# A helical minibinder against a nuclear transport factor 2 family protein

The starting design was an 80-residue helical minibinder against a nuclear transport factor 2 family protein from Actinomycetes.

Target: MTELKPDFHEVLARTEGPTATLDVFRRWHEAVDAQDLAAVRSCMADDIVVEIPFSESGQVEEGKFRSYVGIDAATDFWAVAFTAEGESEGPCNCEITLSADGTTVFLETYGKLTMANGRDYRNRYIMKMITENNMVKHVREYYNPIQSAYAFGRPIAGHITVESLSS

Starting design: MSPEEEKEYLIERLEKLIERLEDEDGKDAKNIRRVAEKMIKILKSMPMSESTLRALRKDLEALEEAADKGDSDAFFRYLA

This is the structural model for those sequences.
Amino acid sequence: MTELKPDFHEVLARTEGPTATLDVFRRWHEAVDAQDLAAVRSCMADDIVVEIPFSESGQVEEGKFRSYVGIDAATDFWAVAFTAEGESEGPCNCEITLSADGTTVFLETYGKLTMANGRDYRNRYIMKMITENNMVKHVREYYNPIQSAYAFGRPIAGHITVESLSS
Amino acid sequence: MSPEEEKEYLIERLEKLIERLEDEDGKDAKNIRRVAEKMIKILKSMPMSESTLRALRKDLEALEEAADKGDSDAFFRYLA
Repeated sequence: MTELKPDFHEVLARTEGPTATLDVFRRWHEAVDAQDLAAVRSCMADDIVVEIPFSESGQVEEGKFRSYVGIDAATDFWAVAFTAEGESEGPCNCEITLSADGTTVFLETYGKLTMANGRDYRNRYIMKMITENNMVKHVREYYNPIQSAYAFGRPIAGHITVESLSS
Repeated sequence: MSPEEEKEYLIERLEKLIERLEDEDGKDAKNIRRVAEKMIKILKSMPMSESTLRALRKDLEALEEAADKGDSDAFFRYLA
């Protein structure tokens, strides 16, 4: 059983990169972890784009997979997420990578939380964040959509079980 | 109705939903109350645009429908 360590601040503290980029990145993840919608919104550019390329829709083409364009749509996405999610242990077992020009940050991590419906929800993430003018401009969130479907009680093909996906 | 008035109306509806389910001990009632409490927290967290309030109203209606059915999973299936 993989031990999950909520280590975001420890890992971030030893990450080298532009101060402005890392500050935006820190503020964003602190706001999301706190489920603080106002704080999340305060980090976003007016024209932010949030994309979920591995959404449950199964769509893989540009313009087809789930996306939220503009600050209001992006805020609505997080409002839904915070409604459905319960207590979170924060980002665990973090790995942080910056692009050569320092504008893009990747976070690989485990997320673990209890859903508001009482289900335990674990997932593995790669989050790509592009910053601009000290704000979040573009986010791509990659996660296992089968795990998310199960957490929300949606149908999963009969050959896959939560136990086989959560271990 | 102004955005602030709509927000207060939605909070009141959520409080009534919680009250309606207050004495029910089942898992579905507990889950619905928990979601309602989180929606109230979100509504109180910041000023909201008309589009955001419209989206939250739709979610509230789905939550009320789930309560009427005694089936909290219907709400979670409804969420995107």

Binder helix 2 ran from target Ala116 and Asn117 across Phe82 and Thr83. Helix 3 met target Asp76, and helix 4 lay against target Val80, Ala84 and Phe152. All structures and effects here come from computational prediction, not experiment.

## Polar contacts around the rim

The first variant changed binder Asp73, which formed a salt bridge with target Arg119, to Asn. Predicted binding was diminished. Asn73 only grazed the arginine, suggesting that the negative charge mattered.

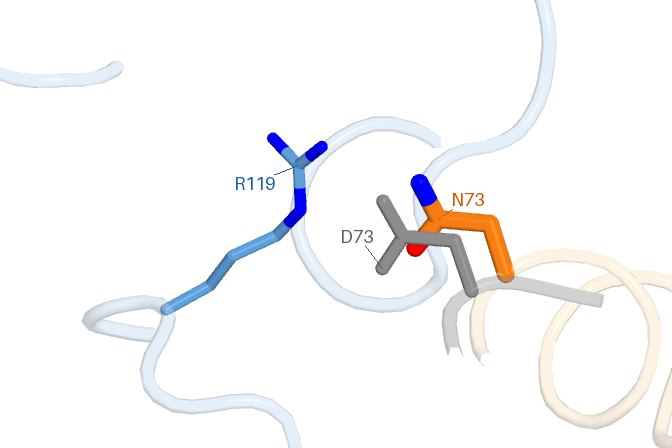
Asp73 to Asn beside target Arg119, with the old side chain gray, the new one orange and target residues blue. These views use one predicted model apiece and draw its polar contacts as dashes; only those that persist from model to model count as bonds in the text.

Next came binder Asn31 to Asp and Ala55 to Thr. Asn31 had hydrogen-bonded to the backbone of target Asn117, while Ala55 brushed target Asp76. In short, predicted binding was about unchanged, and neither substitution was kept. Asp31 lost its hydrogen bond and Thr55 gained one to Asp76, so the effects may have cancelled.

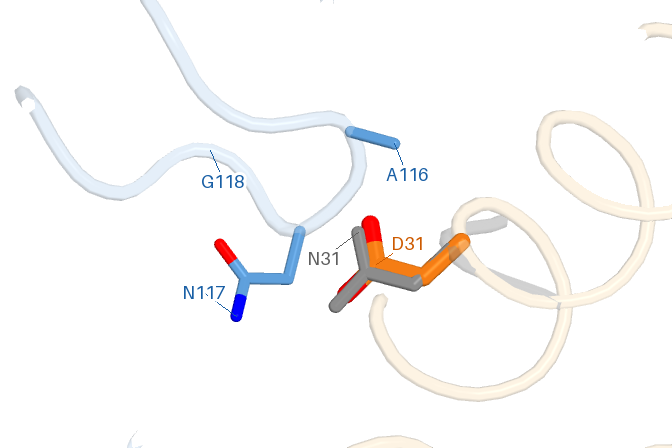
Asn31 to Asp near target Ala116, Asn117 and Gly118.

Binder Lys38 to Glu was paired with Arg77 to Lys. Lys38 had hydrogen-bonded to target Gln35 and the backbone of Phe82 and Glu85; Arg77 skimmed target Phe152, Gly153 and Arg154. Computed affinity was sharply lowered, with no reliable binding mode. Glutamate cannot donate hydrogen bonds to backbone carbonyls, a plausible but unisolated cause.

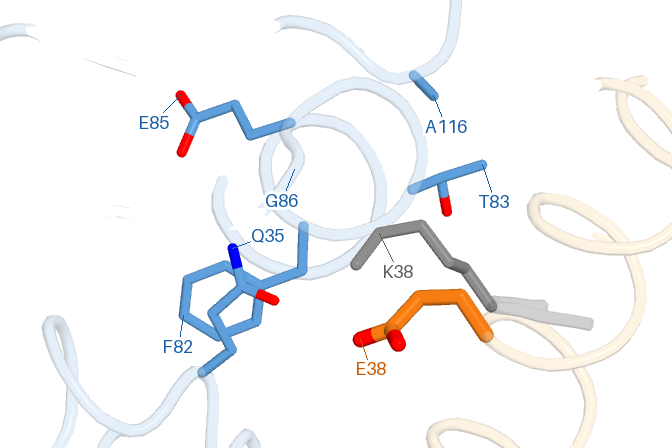
Lys38 to Glu among target Gln35, Phe82, Thr83 and Glu85.

## The nonpolar faces of helices 2 and 4

Binder Leu79, resting on target Val80, Ala84 and Phe152, became Phe. After this substitution, predicted affinity was lower. The ring kept those neighbors, but the backbone hydrogen bond to target Arg154 disappeared and binder Phe75 left target Thr83. The added bulk may have displaced helix 4.

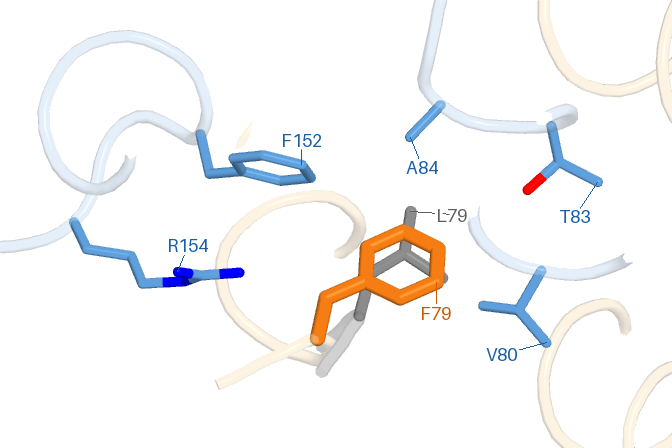
Leu79 to Phe against target Val80, Ala84, Phe152 and Arg154.

Another variant combined binder Ile42 to Tyr with Ser45 to Val. Ile42 had sat against target Ala79, Phe82 and Thr83, with Ser45 just reaching target Leu37 and Ala38. The computed outcome was strongly negative for binding, and the model could not place the binder confidently. Tyrosine may have been too large, though valine could also have contributed.

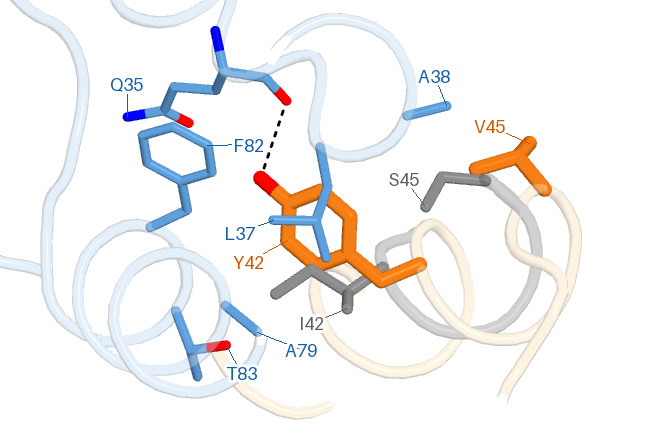
Ile42 to Tyr and Ser45 to Val near target Leu37, Ala38, Phe82 and Thr83.

Binder Asn31 to His came with Phe76 to Asp. Both original residues touched target Asn117, and Phe76 also covered target Ala84, Ala116 and Phe152. This mutant's predicted binding was greatly diminished, leaving no dependable pose. Burying a charge in that largely nonpolar patch was probably costly, although histidine's share is unknown.

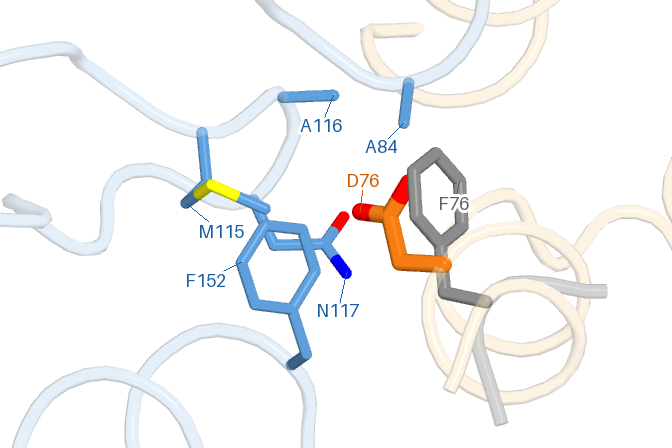
Phe76 to Asp among target Ala84, Ala116, Asn117 and Phe152.

Binder Phe76 to Asn was then tried at the same patch, alongside Ser51 to Ala, which lay at the fringe of target Asp72 and Asp76. The prediction, briefly, was much worse binding. Ala51 remained peripheral, while Asn76 abandoned the patch for target Gly153. Even an uncharged polar side chain seemed a poor fit.

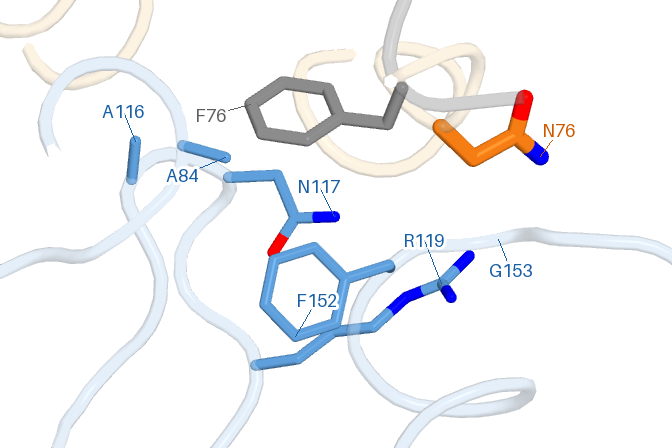
Phe76 to Asn near target Ala84, Phe152 and Gly153.

Binder Ser51 to Asn and Arg77 to Asp altered two lightly engaged residues, near target Asp76 and Phe152 respectively. Relative to the best design so far, modelled affinity was greatly lowered. Both replacements stayed marginal and binder Phe75 lost target Thr83, but the contacts hardly explain so large a drop.

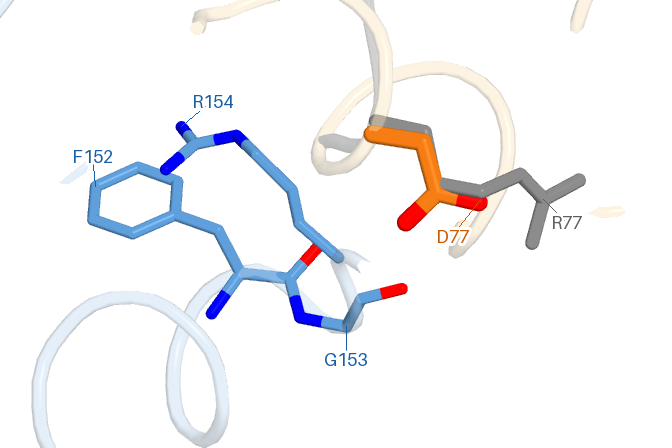
Arg77 to Asp beside target Phe152, Gly153 and Arg154.

Binder Phe76 to Met and Leu79 to Val changed two residues that shared target Ala84 and Phe152. Afterward, predicted affinity was higher, and both were carried forward. Met76 kept the ring's partners and added target Met115, while Val79 released Phe152 but held Val80 and Ala84. Slimmer nonpolar side chains may have fitted better, though neither was tested alone.

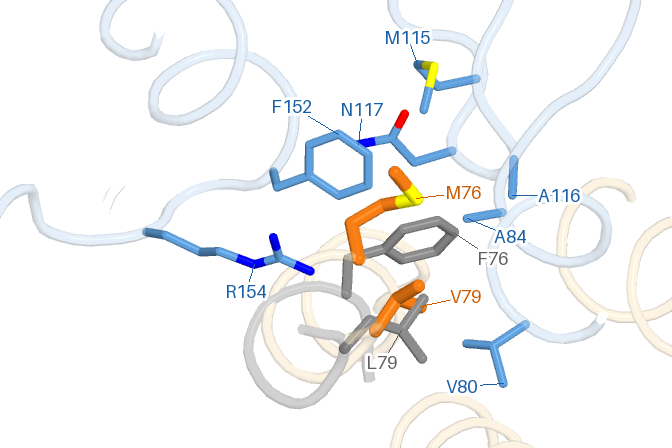
Phe76 to Met and Leu79 to Val against target Val80, Ala84, Met115 and Phe152.

## Helix 2 and neighboring contacts

Binder Val35, which leaned on target Ala116, was changed to Ala. Against the new best design so far, the computed outcome was strongly negative for binding. Ala35 scarcely reached target Thr83 or Ala116, and binder Lys38 lost its packing on target Phe82. Trimming the side chain probably loosened helix 2 in this background.

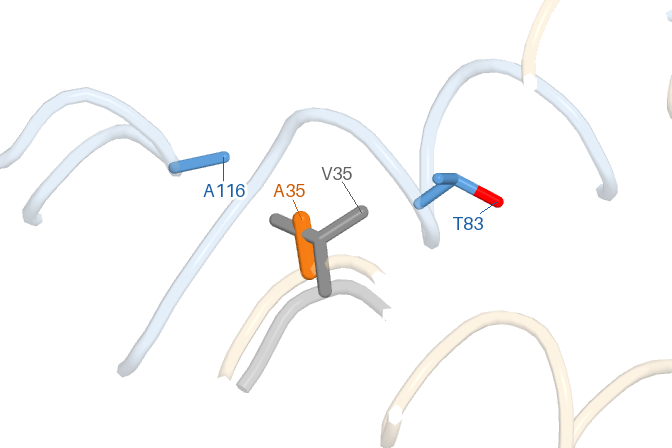
Val35 to Ala near target Thr83 and Ala116.

Binder Lys38 to His was combined with Met46 to Val. Lys38 still held its hydrogen bonds, and Met46 lay on target Leu37, Ala38 and Arg41. Predicted binding was severely diminished, and no trustworthy complex emerged. Both replacements were shorter, so either might have fallen short of its partners.

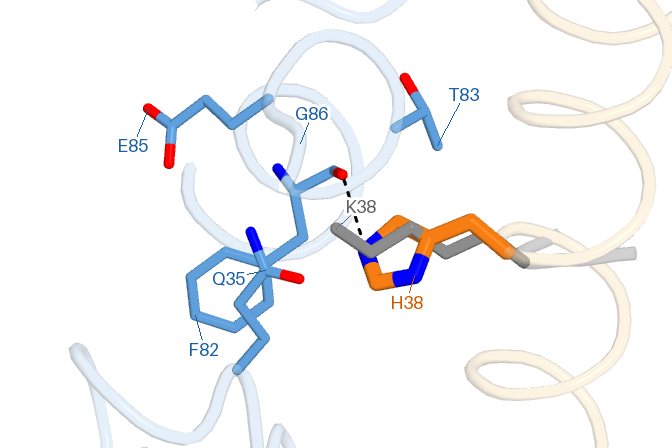
Lys38 to His among target Gln35, Phe82, Thr83 and Glu85.

Binder Val35 to Ala, opposite target Ala116, returned with Arg77 to Gln. Arg77 by then touched target Gly153 and shared a backbone hydrogen bond with Phe152. The upshot was much worse predicted binding. Both positions retained only faint contact. Since Ala35 alone had also fared far worse, glutamine's effect was unclear.

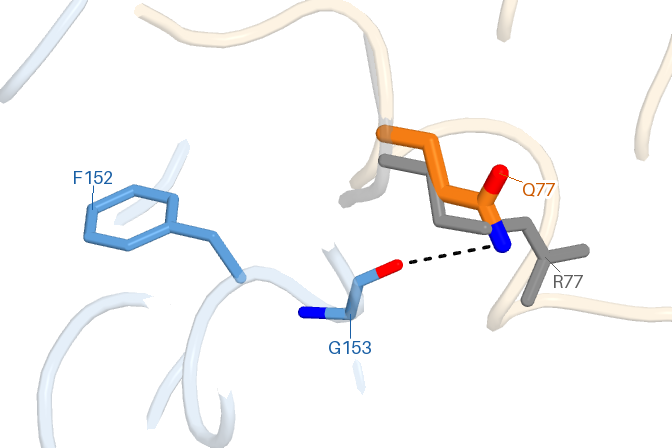
Arg77 to Gln beside target Phe152 and Gly153.

Binder Val35 to Ala, again at target Ala116, was next paired with Asp59 to Ala. Asp59 had hydrogen-bonded to target Thr83. Relative to the best design so far, predicted affinity was raised, and both substitutions were kept. Ala35 remained marginal, Ala59 made no lasting contact, and binder Ile42 gained packing on Thr83. Comparison with Ala35 alone credits the change at 59 in this background. Perhaps its hydrogen bond had not repaid the cost of stripping water from a carboxylate.

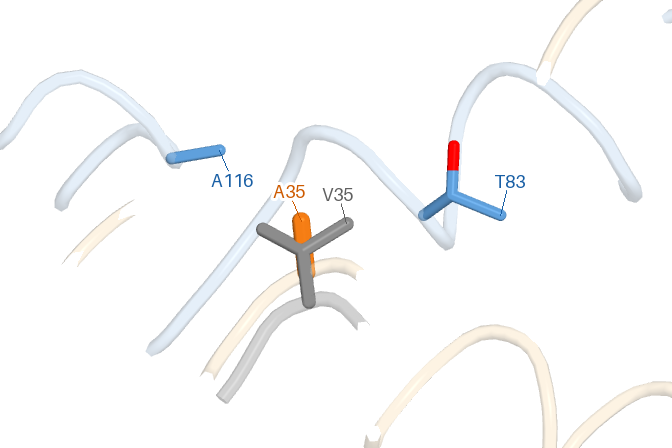
Val35 to Ala opposite target Thr83 and Ala116.

## Helix 3, the C-terminus and the Asn117 edge

Binder Leu56 to Glu accompanied Ala80 to Glu. Leu56 had rested on target Ala79, while Ala80 touched target Arg154 and hydrogen-bonded through its backbone to Arg66. After these substitutions, expected affinity was far lower, and both were dropped. Glu80 formed a salt bridge with Arg66 but sat near Glu56, which made little target contact. Repulsion and lost nonpolar packing probably outweighed the bridge.

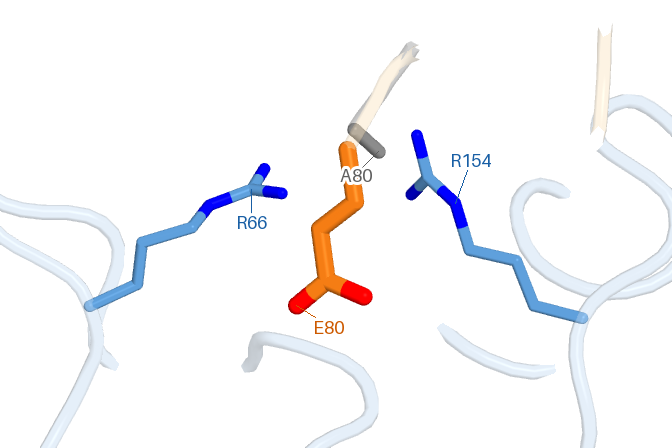
Ala80 to Glu near target Arg66 and Arg154.

Binder Asn31, which touched target Ala116 and Asn117 and hydrogen-bonded to the latter's backbone, became Thr. The computed outcome was positive for binding, and Thr31 was kept. It preserved the packing without the hydrogen bond, while binder Arg34 regained a bond to the backbone of Ala116. The compact side chain may have let helix 2 settle better.

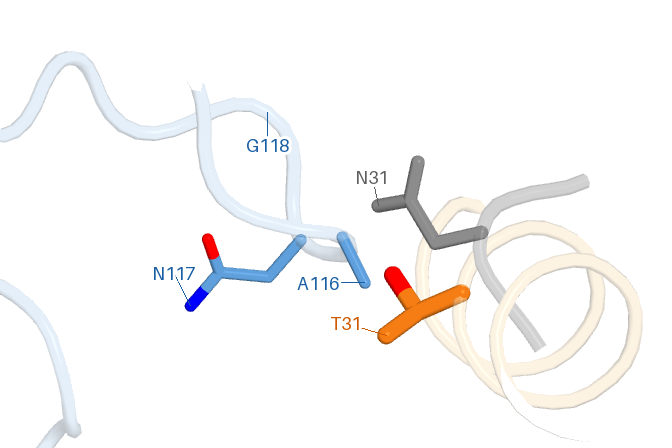
Asn31 to Thr beside target Ala116, Asn117 and Gly118.

## What the target wants

The best design overall carried Asn31 to Thr, Val35 to Ala, Asp59 to Ala, Phe76 to Met and Leu79 to Val. It was predicted to bind far better than the start, with a confidently modelled interface.

Final design: MSPEEEKEYLIERLEKLIERLEDEDGKDAKTIRRAAEKMIKILKSMPMSESTLRALRKALEALEEAADKGDSDAFMRYVA

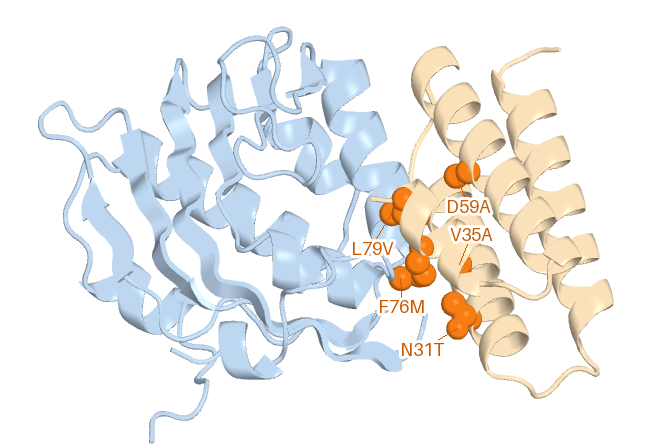
The final complex, with the target pale blue, the binder pale orange and side chains that differ from the start as orange spheres.

The predictions favor moderately sized nonpolar side chains over target Val80, Ala84, Met115 and Phe152, supplied by binder Met76 and Val79. They also favor retaining binder Ile42, Met46 and Leu56 for packing, and Lys38 for its hydrogen bonds, though these were changed only in pairs. At the rim, they favor binder Asp73 facing target Arg119, compact Thr31 against target Asn117, and keeping Arg77.

They argue against polar residues at binder position 76, an aromatic ring at 79, glutamates at both 56 and 80, and Ala35 while Asp59 remains.